Nanobody designs against a DUF3088 domain-containing protein

The target was a DUF3088 domain-containing protein from Pseudomonadota, possibly a single domain of it.

Target sequence: MNTPKHPILYLLTTNFSDPEAGPGVYYCPYCIRIEGLLSAFHILRETLKIEYVDFAKPRGTLPDLTGEQNQSCPQLVFPDGDDEISAQWSVSGVGKVRAINNTRHIEAYISNRYGLPLRHP

Starting nanobody, numbered sequentially along the chain: DVQLQASGGGSVQAGGSLRLSCVASQNLDDFWAVGWYRQVPGSQRERVALIIYESILYAGSVEGRFTISRDNAKNSIYLQMNNLKPEDSAVYYCRAYRGRNYWGQGTQVTVSS

A model of the two together, with the target as the first chain:
Amino acid sequence: MNTPKHPILYLLTTNFSDPEAGPGVYYCPYCIRIEGLLSAFHILRETLKIEYVDFAKPRGTLPDLTGEQNQSCPQLVFPDGDDEISAQWSVSGVGKVRAINNTRHIEAYISNRYGLPLRHP
Amino acid sequence: DVQLQASGGGSVQAGGSLRLSCVASQNLDDFWAVGWYRQVPGSQRERVALIIYESILYAGSVEGRFTISRDNAKNSIYLQMNNLKPEDSAVYYCRAYRGRNYWGQGTQVTVSS
């Protein structure tokens, strides 16, 4: 069996501040799409490691894995390298680390890896 | 609030060994990541070793020579440093992460040729 360890899913916490966007609290529209998947397909919370990070950089453990220049969320991180599905979308992190940092690719990975419905076009 | 206390630094000749210890003021079982970092003056702090969930990552320059471990019963994180080189000289900081970072005060390691 050539299945790697489960990746780590990084999401911004709900209700964050961003001084450059102005006063108030915000949510990340890309992270909320992934939260929708977690709510719709409960197996994902049992399977993925999920780390919530604050908006302000450095974002938790992300820069240790993907570098200071790649801290976007949502992000799916493979600390031990790619699996057979992730390689088509992943980018290099620090050392052997791979990551998917595009929301549509994360959605596609999740659908293919876990046999879930595809994102409707 | 978690306090981290690092110790075990010192001076050693190249080829020697040191063991760094970091004791937490409370239990570390819930921490998502623990690690050791180092910094020389004028440079950014760099990751040396990190335990994150079930994965262990090392900087390429220390792989095969350094070993990170944790002992949750003793609320402790360790870094065994073998075959030390002058370029390993730095202040070493322990880190624990659970939604926020907790850093130790650092311990100086000096490796002479």

All structures and binding effects described here were computed predictions, and none was measured.

Mutant 1. When the binder took on Tyr53Glu + Tyr97Asn, its predicted engagement with the target was severely impaired. In the starting design, Tyr53 of CDR2 lay against the target's strand residues Ile8 and Lys49. Tyr97 of CDR3 hydrogen-bonded to the target's Glu51 and rested against Glu51, Gly60 and Thr61. The mutant could not be placed reliably on the target. Trading both rings for smaller polar groups probably removed much contact surface, but neither edit could be blamed individually. The starting design remained the incumbent, the best design so far.

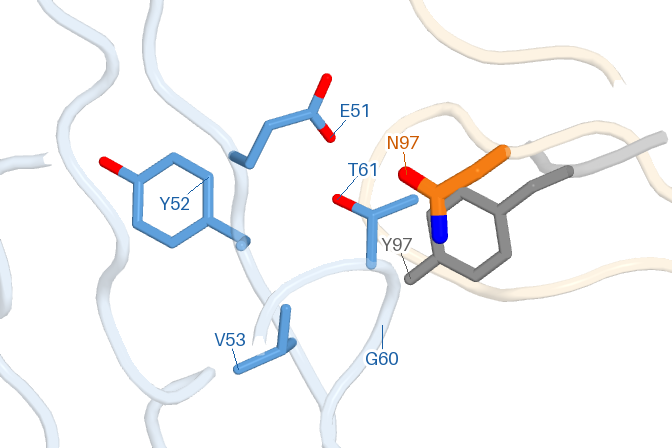
Tyr97Asn near the target's Glu51, Gly60 and Thr61, with the old side chain in gray, the new one in orange and target residues in blue. The close-ups each come from a single predicted structure, whose polar contacts are dashed; the text follows the consensus of the predictions, so the two can differ.

Mutant 2. Once the binder acquired Tyr53Arg + Ser55Ala, the complex was predicted to be far less stable. Besides replacing the ring beside the target's Ile8 and Lys49, this changed a CDR2 serine that sat against the target's Pro79 and hydrogen-bonded to its Asp80. Alanine has no hydroxyl to make that bond. No dependable binding mode emerged, the edits' separate effects stayed unknown, and both were discarded.

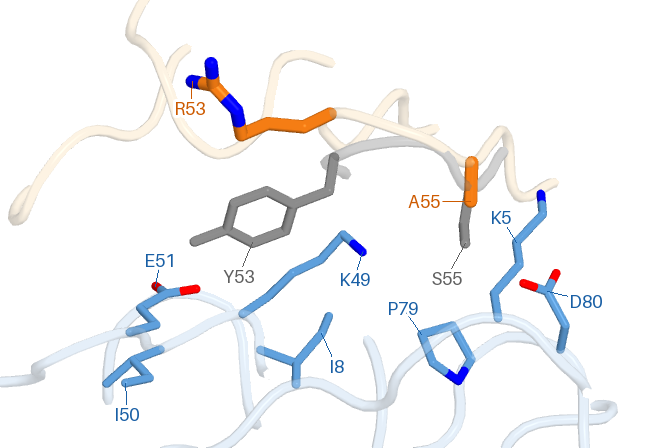
Tyr53Arg + Ser55Ala laid onto the earlier design's pose, with the target's Ile8, Lys49, Pro79 and Asp80.

Mutant 3. Ile52Phe rendered the binder a far less potent partner in the prediction. The binder's Ile52, in CDR2, had nestled between the target's strand residue Ile8 and its helical residues Thr61 and Leu65. With phenylalanine, the placement became uncertain. The side chain was still hydrophobic, so the likely difficulty was fitting a larger, rigid ring into that space. The incumbent stood.

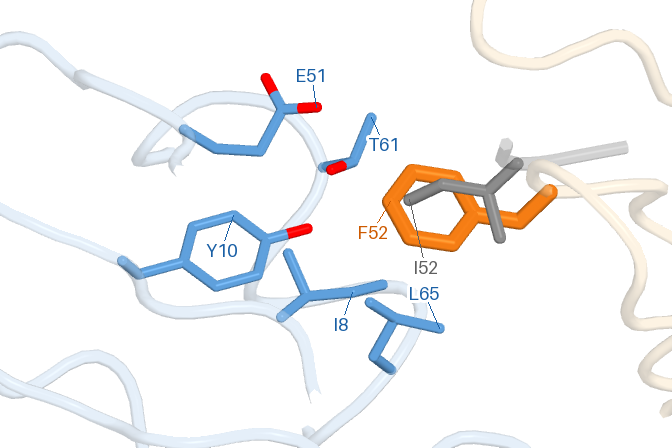
Ile52Phe with the target's Ile8, Thr61 and Leu65.

Mutant 4. With Ile52Val + Ser55Arg, predicted binding went down sharply. Valine shortened the binder's side chain facing the target's Ile8, Thr61 and Leu65, while arginine put a long, charged group where serine had met the target's Pro79 and Asp80. The resulting complex was too uncertain to show which change mattered more, and the pair was dropped.

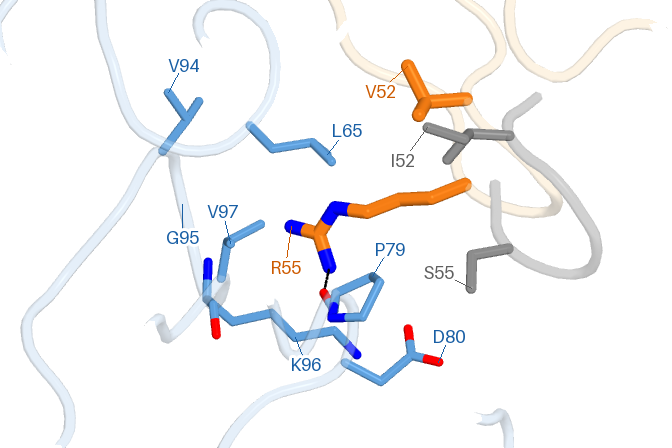
Ile52Val + Ser55Arg with the target's Leu65, Pro79, Asp80 and Val97.

Mutant 5. For Ser55Arg alone, the predicted binding outlook was strongly negative. Arginine might have seemed a natural partner for the target's Asp80, yet no trustworthy pose was found. The binder's serine had reached Asp80 while sitting close against the target's Pro79, which suggested that this spot needed a short hydrogen-bonding group more than an opposite charge. This edit was enough to produce a loss like that of mutant 4, and Ser55 was retained.

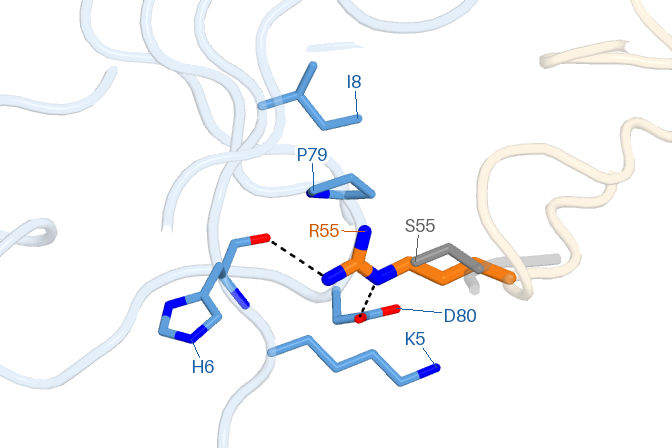
Ser55Arg beside the target's Pro79 and Asp80.

Mutant 6. When the binder took on Tyr53Lys, its predicted engagement was roughly preserved. The lysine still lay against the target's Lys49, despite their like charges, but gave up the tyrosine's contact with Ile8. Meanwhile the binder's Trp32, in CDR1, gained contact with the target's Ile8, Lys49 and Ile50, and may have compensated by covering the surface the tyrosine left. With no clear advantage, the mutant did not replace the incumbent.

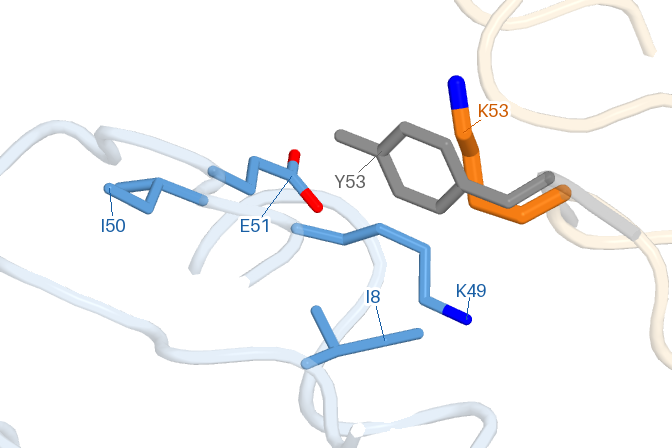
Tyr53Lys with the target's Ile8, Lys49, Ile50 and Glu51.

Mutant 7. Once the binder acquired Ala33Tyr + Ser55Arg, the modelled complex was much less stable. Ala33, in the binder's CDR1, had only grazed the target's Thr61, and Ser55 had supplied the hydrogen bond to the target's Asp80. The mutant found no convincing position on the target. Because Ser55Arg had been very damaging alone, this showed only that tyrosine at position 33 did not rescue it. Neither edit was kept.

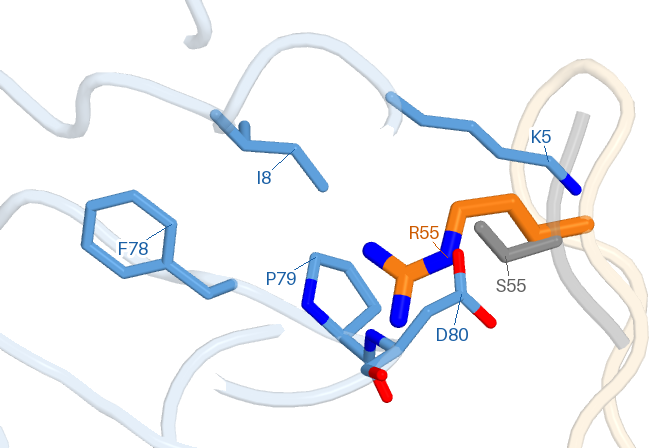
Ser55Arg laid onto the earlier design's pose, near the target's Pro79 and Asp80.

Mutant 8. Ile52Val by itself rendered the binder less potent in the prediction. The drop was milder than with phenylalanine, although the placement was again unreliable. Valine keeps isoleucine's branching but is a carbon shorter, and probably underfilled the space among the target's Ile8, Thr61 and Leu65. Since both a larger and a smaller hydrophobic residue fared worse, a close fit seemed to matter, and the binder kept Ile52.

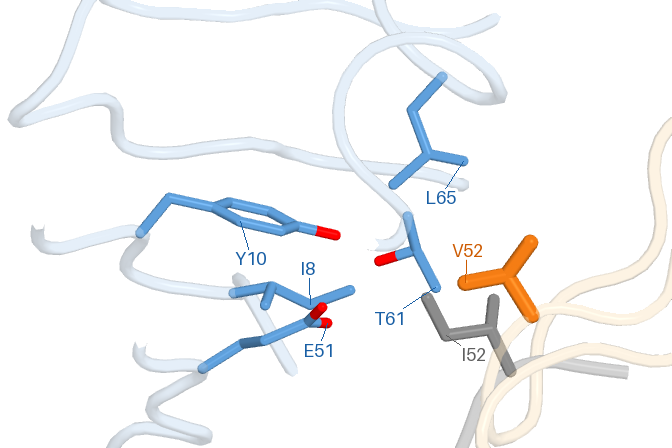
Ile52Val with the target's Ile8, Thr61 and Leu65.

Mutant 9. With Asp30Glu, predicted binding went up. This edit in the binder's CDR1 preserved the negative charge and lengthened the side chain by a methylene group. Neither residue made a consistent contact with the target, so the contacts did not explain the gain; an effect on the loop's shape was only a possibility. The mutant became the incumbent, and Glu30 was carried forward.

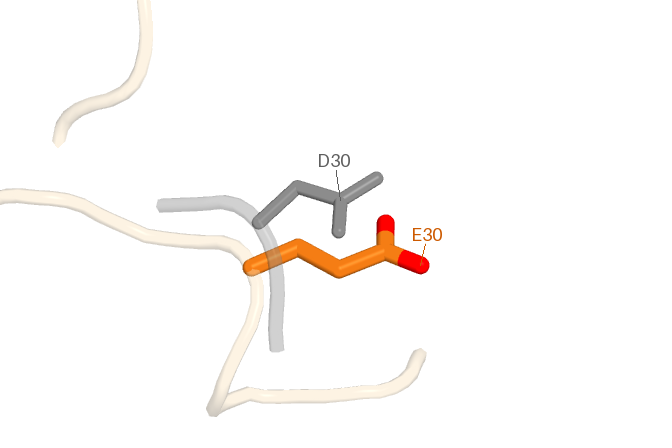
Asp30Glu, with no target residue close enough to be drawn.

Mutant 10. For Tyr53Phe, the predicted binding outlook was negative. The phenylalanine kept the tyrosine's contacts with the target's Ile8 and Lys49 and also reached Glu51. Elsewhere, the binder's framework Arg47 lost its contact with the target's Asp64. Removing the hydroxyl may have made the ring less suited to its charged neighbours, or the binder may have shifted slightly. In either case, an aromatic ring alone did not stand in for tyrosine, and the incumbent stayed.

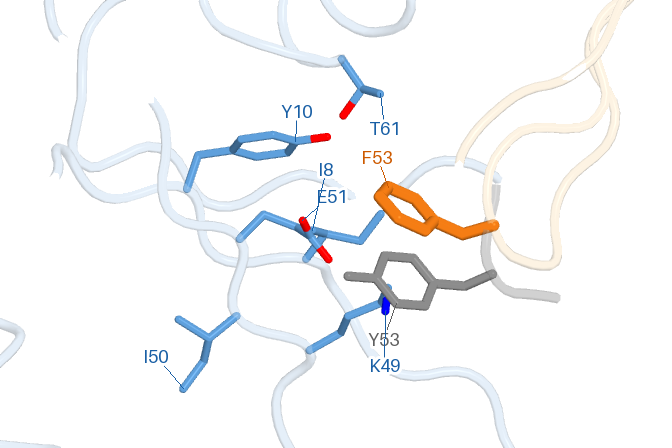
Tyr53Phe with the target's Ile8, Lys49 and Glu51.

Mutant 11. When the binder took on Leu57Asn + Tyr97Asn, its predicted engagement was greatly impaired. Leu57, in the binder's CDR2, had lain against the target's hydrophobic Leu65 and Val97, while the binder's Tyr97 had spanned the target's Glu51, Gly60 and Thr61. A small polar amide seemed a poor substitute in either place, but with no reliable pose and both edits made together, the loss could not be apportioned. Both were rejected.

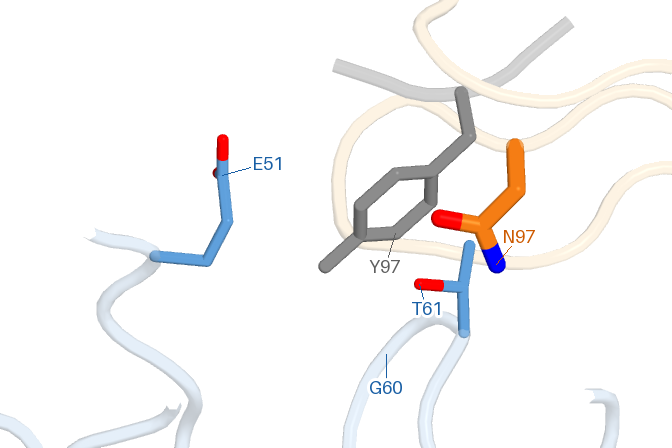
Tyr97Asn with the target's Glu51, Gly60 and Thr61.

Mutant 12. Once the binder acquired Ala33Gly + Tyr53Asp, the complex was predicted to be less stable. The aspartate formed a salt bridge with the target's Lys49 in place of the ring's contacts with Ile8 and Lys49, and glycine lost the alanine's slight touch on the target's Thr61. The binder's Trp32 gained contact with Ile8 and Thr61, hydrogen-bonding to the latter, but the binder's Ile52 came away from Ile8. The new interactions apparently did not repay the lost packing, although neither edit was isolated. The incumbent was unchanged.

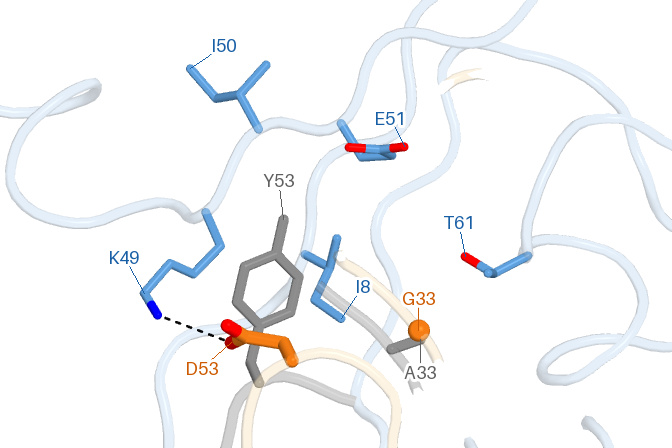
Ala33Gly + Tyr53Asp with the target's Ile8, Lys49 and Thr61.

Mutant 13. Leu57Lys rendered the binder far less potent in the prediction. The edit put a charged side chain where leucine had met the target's Leu65 and Val97, and no credible binding mode resulted. Together with mutant 11, this suggested that the patch called for a nonpolar partner, since burying a charged or polar group against it would cost hydration and offer little in return. The binder kept Leu57.

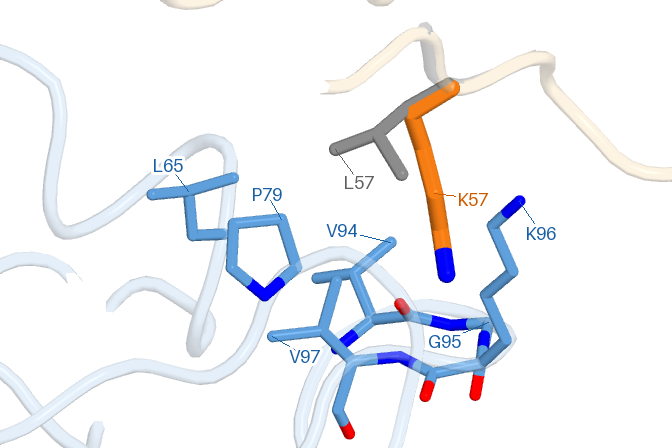
Leu57Lys laid onto the earlier design's pose, with the target's Leu65, Lys96 and Val97.

Mutant 14. With Asn101Tyr, predicted binding went up. The asparagine, in the binder's CDR3, had made no lasting contact with the target. Tyrosine lay against the target's Gly60 and Thr61, where a loop meets a helix, and hydrogen-bonded to their backbone. The binder's Arg47 also gained a hydrogen bond to the backbone of the target's Asp64. Glycine leaves the main chain exposed, which plausibly suited a long, flat side chain with a polar tip. This mutant, carrying Glu30 and Tyr101, became the incumbent.

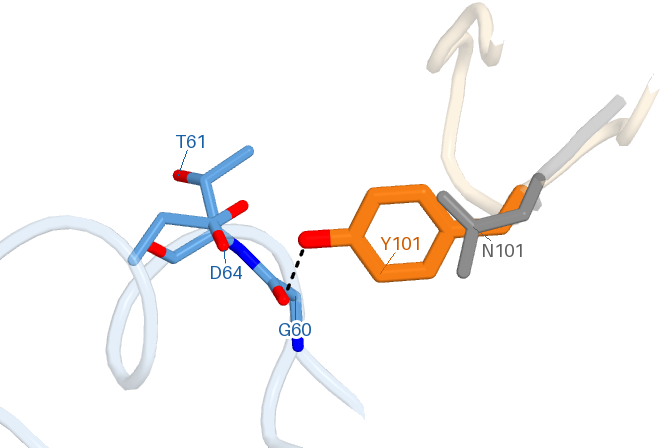
Asn101Tyr with the target's Gly60, Thr61 and Asp64.

Mutant 15. For Glu54Asp + Arg98Lys, the predicted binding outlook was negative. In the binder's CDR2, Asp54 kept the glutamate's contact with the target's Lys5 and its salt bridge with Lys49, and added a backbone hydrogen bond involving Lys5. Position 98, in the binder's CDR3, had no regular target contact with either side chain. The contacts gave no reason for the decline, and neither edit was adopted.

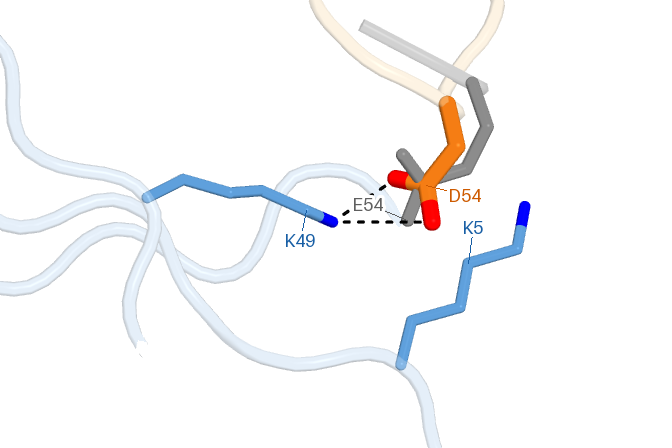
Glu54Asp with the target's Lys5 and Lys49.

Mutant 16. When the binder took on Phe31Asn + Ala33Ser, its predicted engagement was enhanced. Both edits lay in CDR1, where position 31 stayed clear of the target and Ser33, like the alanine, only brushed the target's Thr61. The contact changes came elsewhere. The binder's Tyr53 now touched and hydrogen-bonded to the target's Glu51, while the binder's Tyr97 lost its bond to that residue. The binder's Leu50 gained contact with the target's Asp64, and its Leu57 lost contact with the target's Lys96. A subtle reseating of the binder may have produced the gain, which could not be credited to either edit alone. Both joined Glu30 and Tyr101 in the new incumbent.

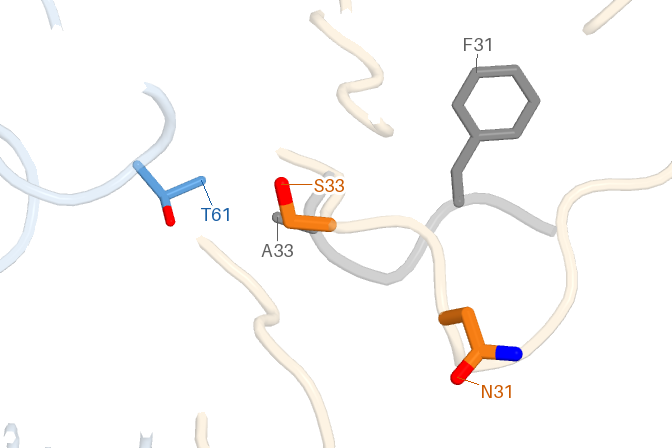
Phe31Asn + Ala33Ser with the target's Thr61.

Mutant 17. Once the binder acquired Tyr53Asn, the complex was predicted to be far less stable. Asparagine still touched the target's Ile8 and Lys49, and it reached His6 and hydrogen-bonded to that residue's backbone, but it lost all contact with Glu51. The binder's neighbouring Glu54 also lost its contact with the target's Lys5 and its own bond to the His6 backbone. The short amide thus seemed to take over its neighbour's partner while leaving Glu51 unserved. Tyr53 was retained.

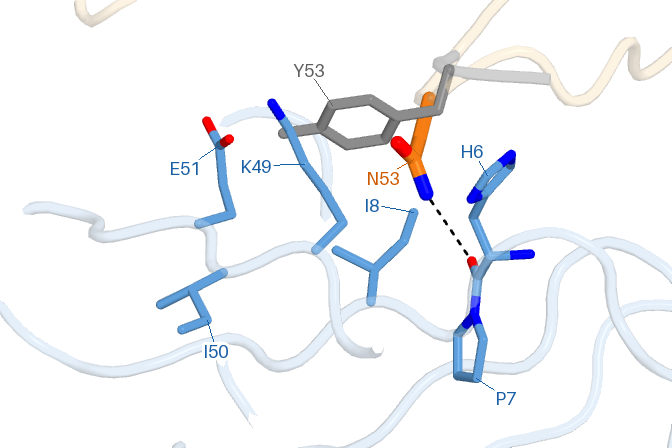
Tyr53Asn with the target's His6, Ile8, Lys49 and Glu51.

Mutant 18. Glu54Asp + Arg98Lys, now made on the incumbent carrying Asn31 and Ser33, rendered the binder neither more nor less potent in the prediction. Here the binder's Glu54 had touched the target's Lys5 and bonded to the His6 backbone. Asp54 kept the Lys5 contact and exchanged the His6 bond for a backbone hydrogen bond involving Lys5 and a salt bridge with the target's Lys49. The binder's position 98 again stayed off the interface. The exchange may have been about even, and comparison with mutant 15 suggested that the pair's effect depended on the surrounding sequence. The incumbent stayed.

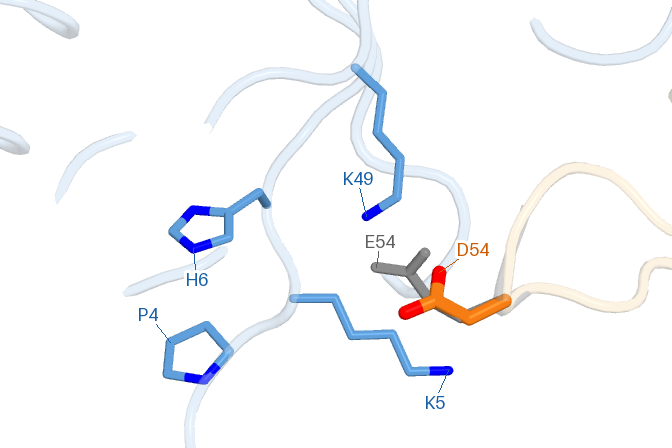
Glu54Asp with the target's Lys5, His6 and Lys49.

Mutant 19. With Tyr101Asn, predicted binding went down. In the incumbent, the binder's Tyr101 lay against the target's Pro58 and Gly60 and hydrogen-bonded to their backbone, a slightly different seat from that in mutant 14. Restoring asparagine removed these contacts, presumably because it was too short to reach. The reversal supported the tyrosine's contribution, and Tyr101 was kept.

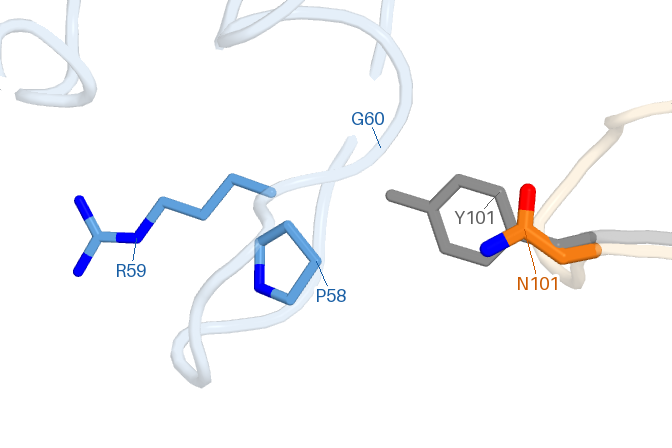
Tyr101Asn with the target's Pro58, Arg59 and Gly60.

The best design overall was mutant 16, which carried Asp30Glu + Phe31Asn + Ala33Ser + Asn101Tyr. It was predicted to bind far better than the starting nanobody, and its interface was modelled with confidence.

Final sequence: DVQLQASGGGSVQAGGSLRLSCVASQNLDENWSVGWYRQVPGSQRERVALIIYESILYAGSVEGRFTISRDNAKNSIYLQMNNLKPEDSAVYYCRAYRGRYYWGQGTQVTVSS

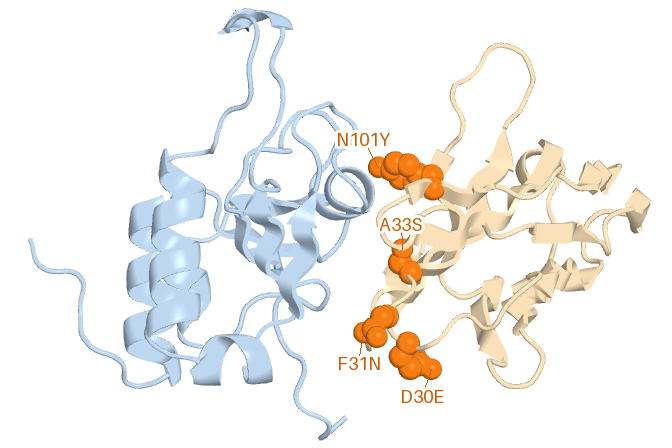
The whole final complex, with the target in pale blue, the binder in pale orange and the side chains that differ from the start as orange spheres.

The predictions favored a binder whose CDR2 closely matched the target in size and chemistry. They preferred isoleucine at position 52, between the target's Ile8, Thr61 and Leu65, and nonpolar leucine at 57, against the target's Leu65 and Val97. Position 55 did best with a small serine hydrogen-bonding to the target's Asp80. At 53, nothing surpassed tyrosine, which covered the target's Ile8 and Lys49 and bonded to Glu51; only lysine matched it, in the starting background. The binder's Glu54 met the target's Lys5 and His6, and aspartate, tried only alongside Arg98Lys, brought no gain.

Around the target's helix, the binder's Tyr37, Arg47, Leu50 and Arg95 surrounded Asp64 with hydrogen bonds, packing and a salt bridge, though none was varied. The predictions favored tyrosine at binder position 101 for reaching the target's backbone at Pro58 and Gly60. The binder's Tyr97, against the target's Gly60 and Thr61, also looked worth keeping, although it was replaced only in double mutants. In CDR1, Glu30 and the pair of Asn31 and Ser33 were favored for reasons that direct contacts did not reveal.

The predictions argued against resizing the binder's position 52, placing arginine at 55, putting a charged or polar group at 57, and trading the tyrosines for short polar side chains. A new salt bridge or hydrogen bond did not ensure better predicted binding, particularly when existing packing was lost with it.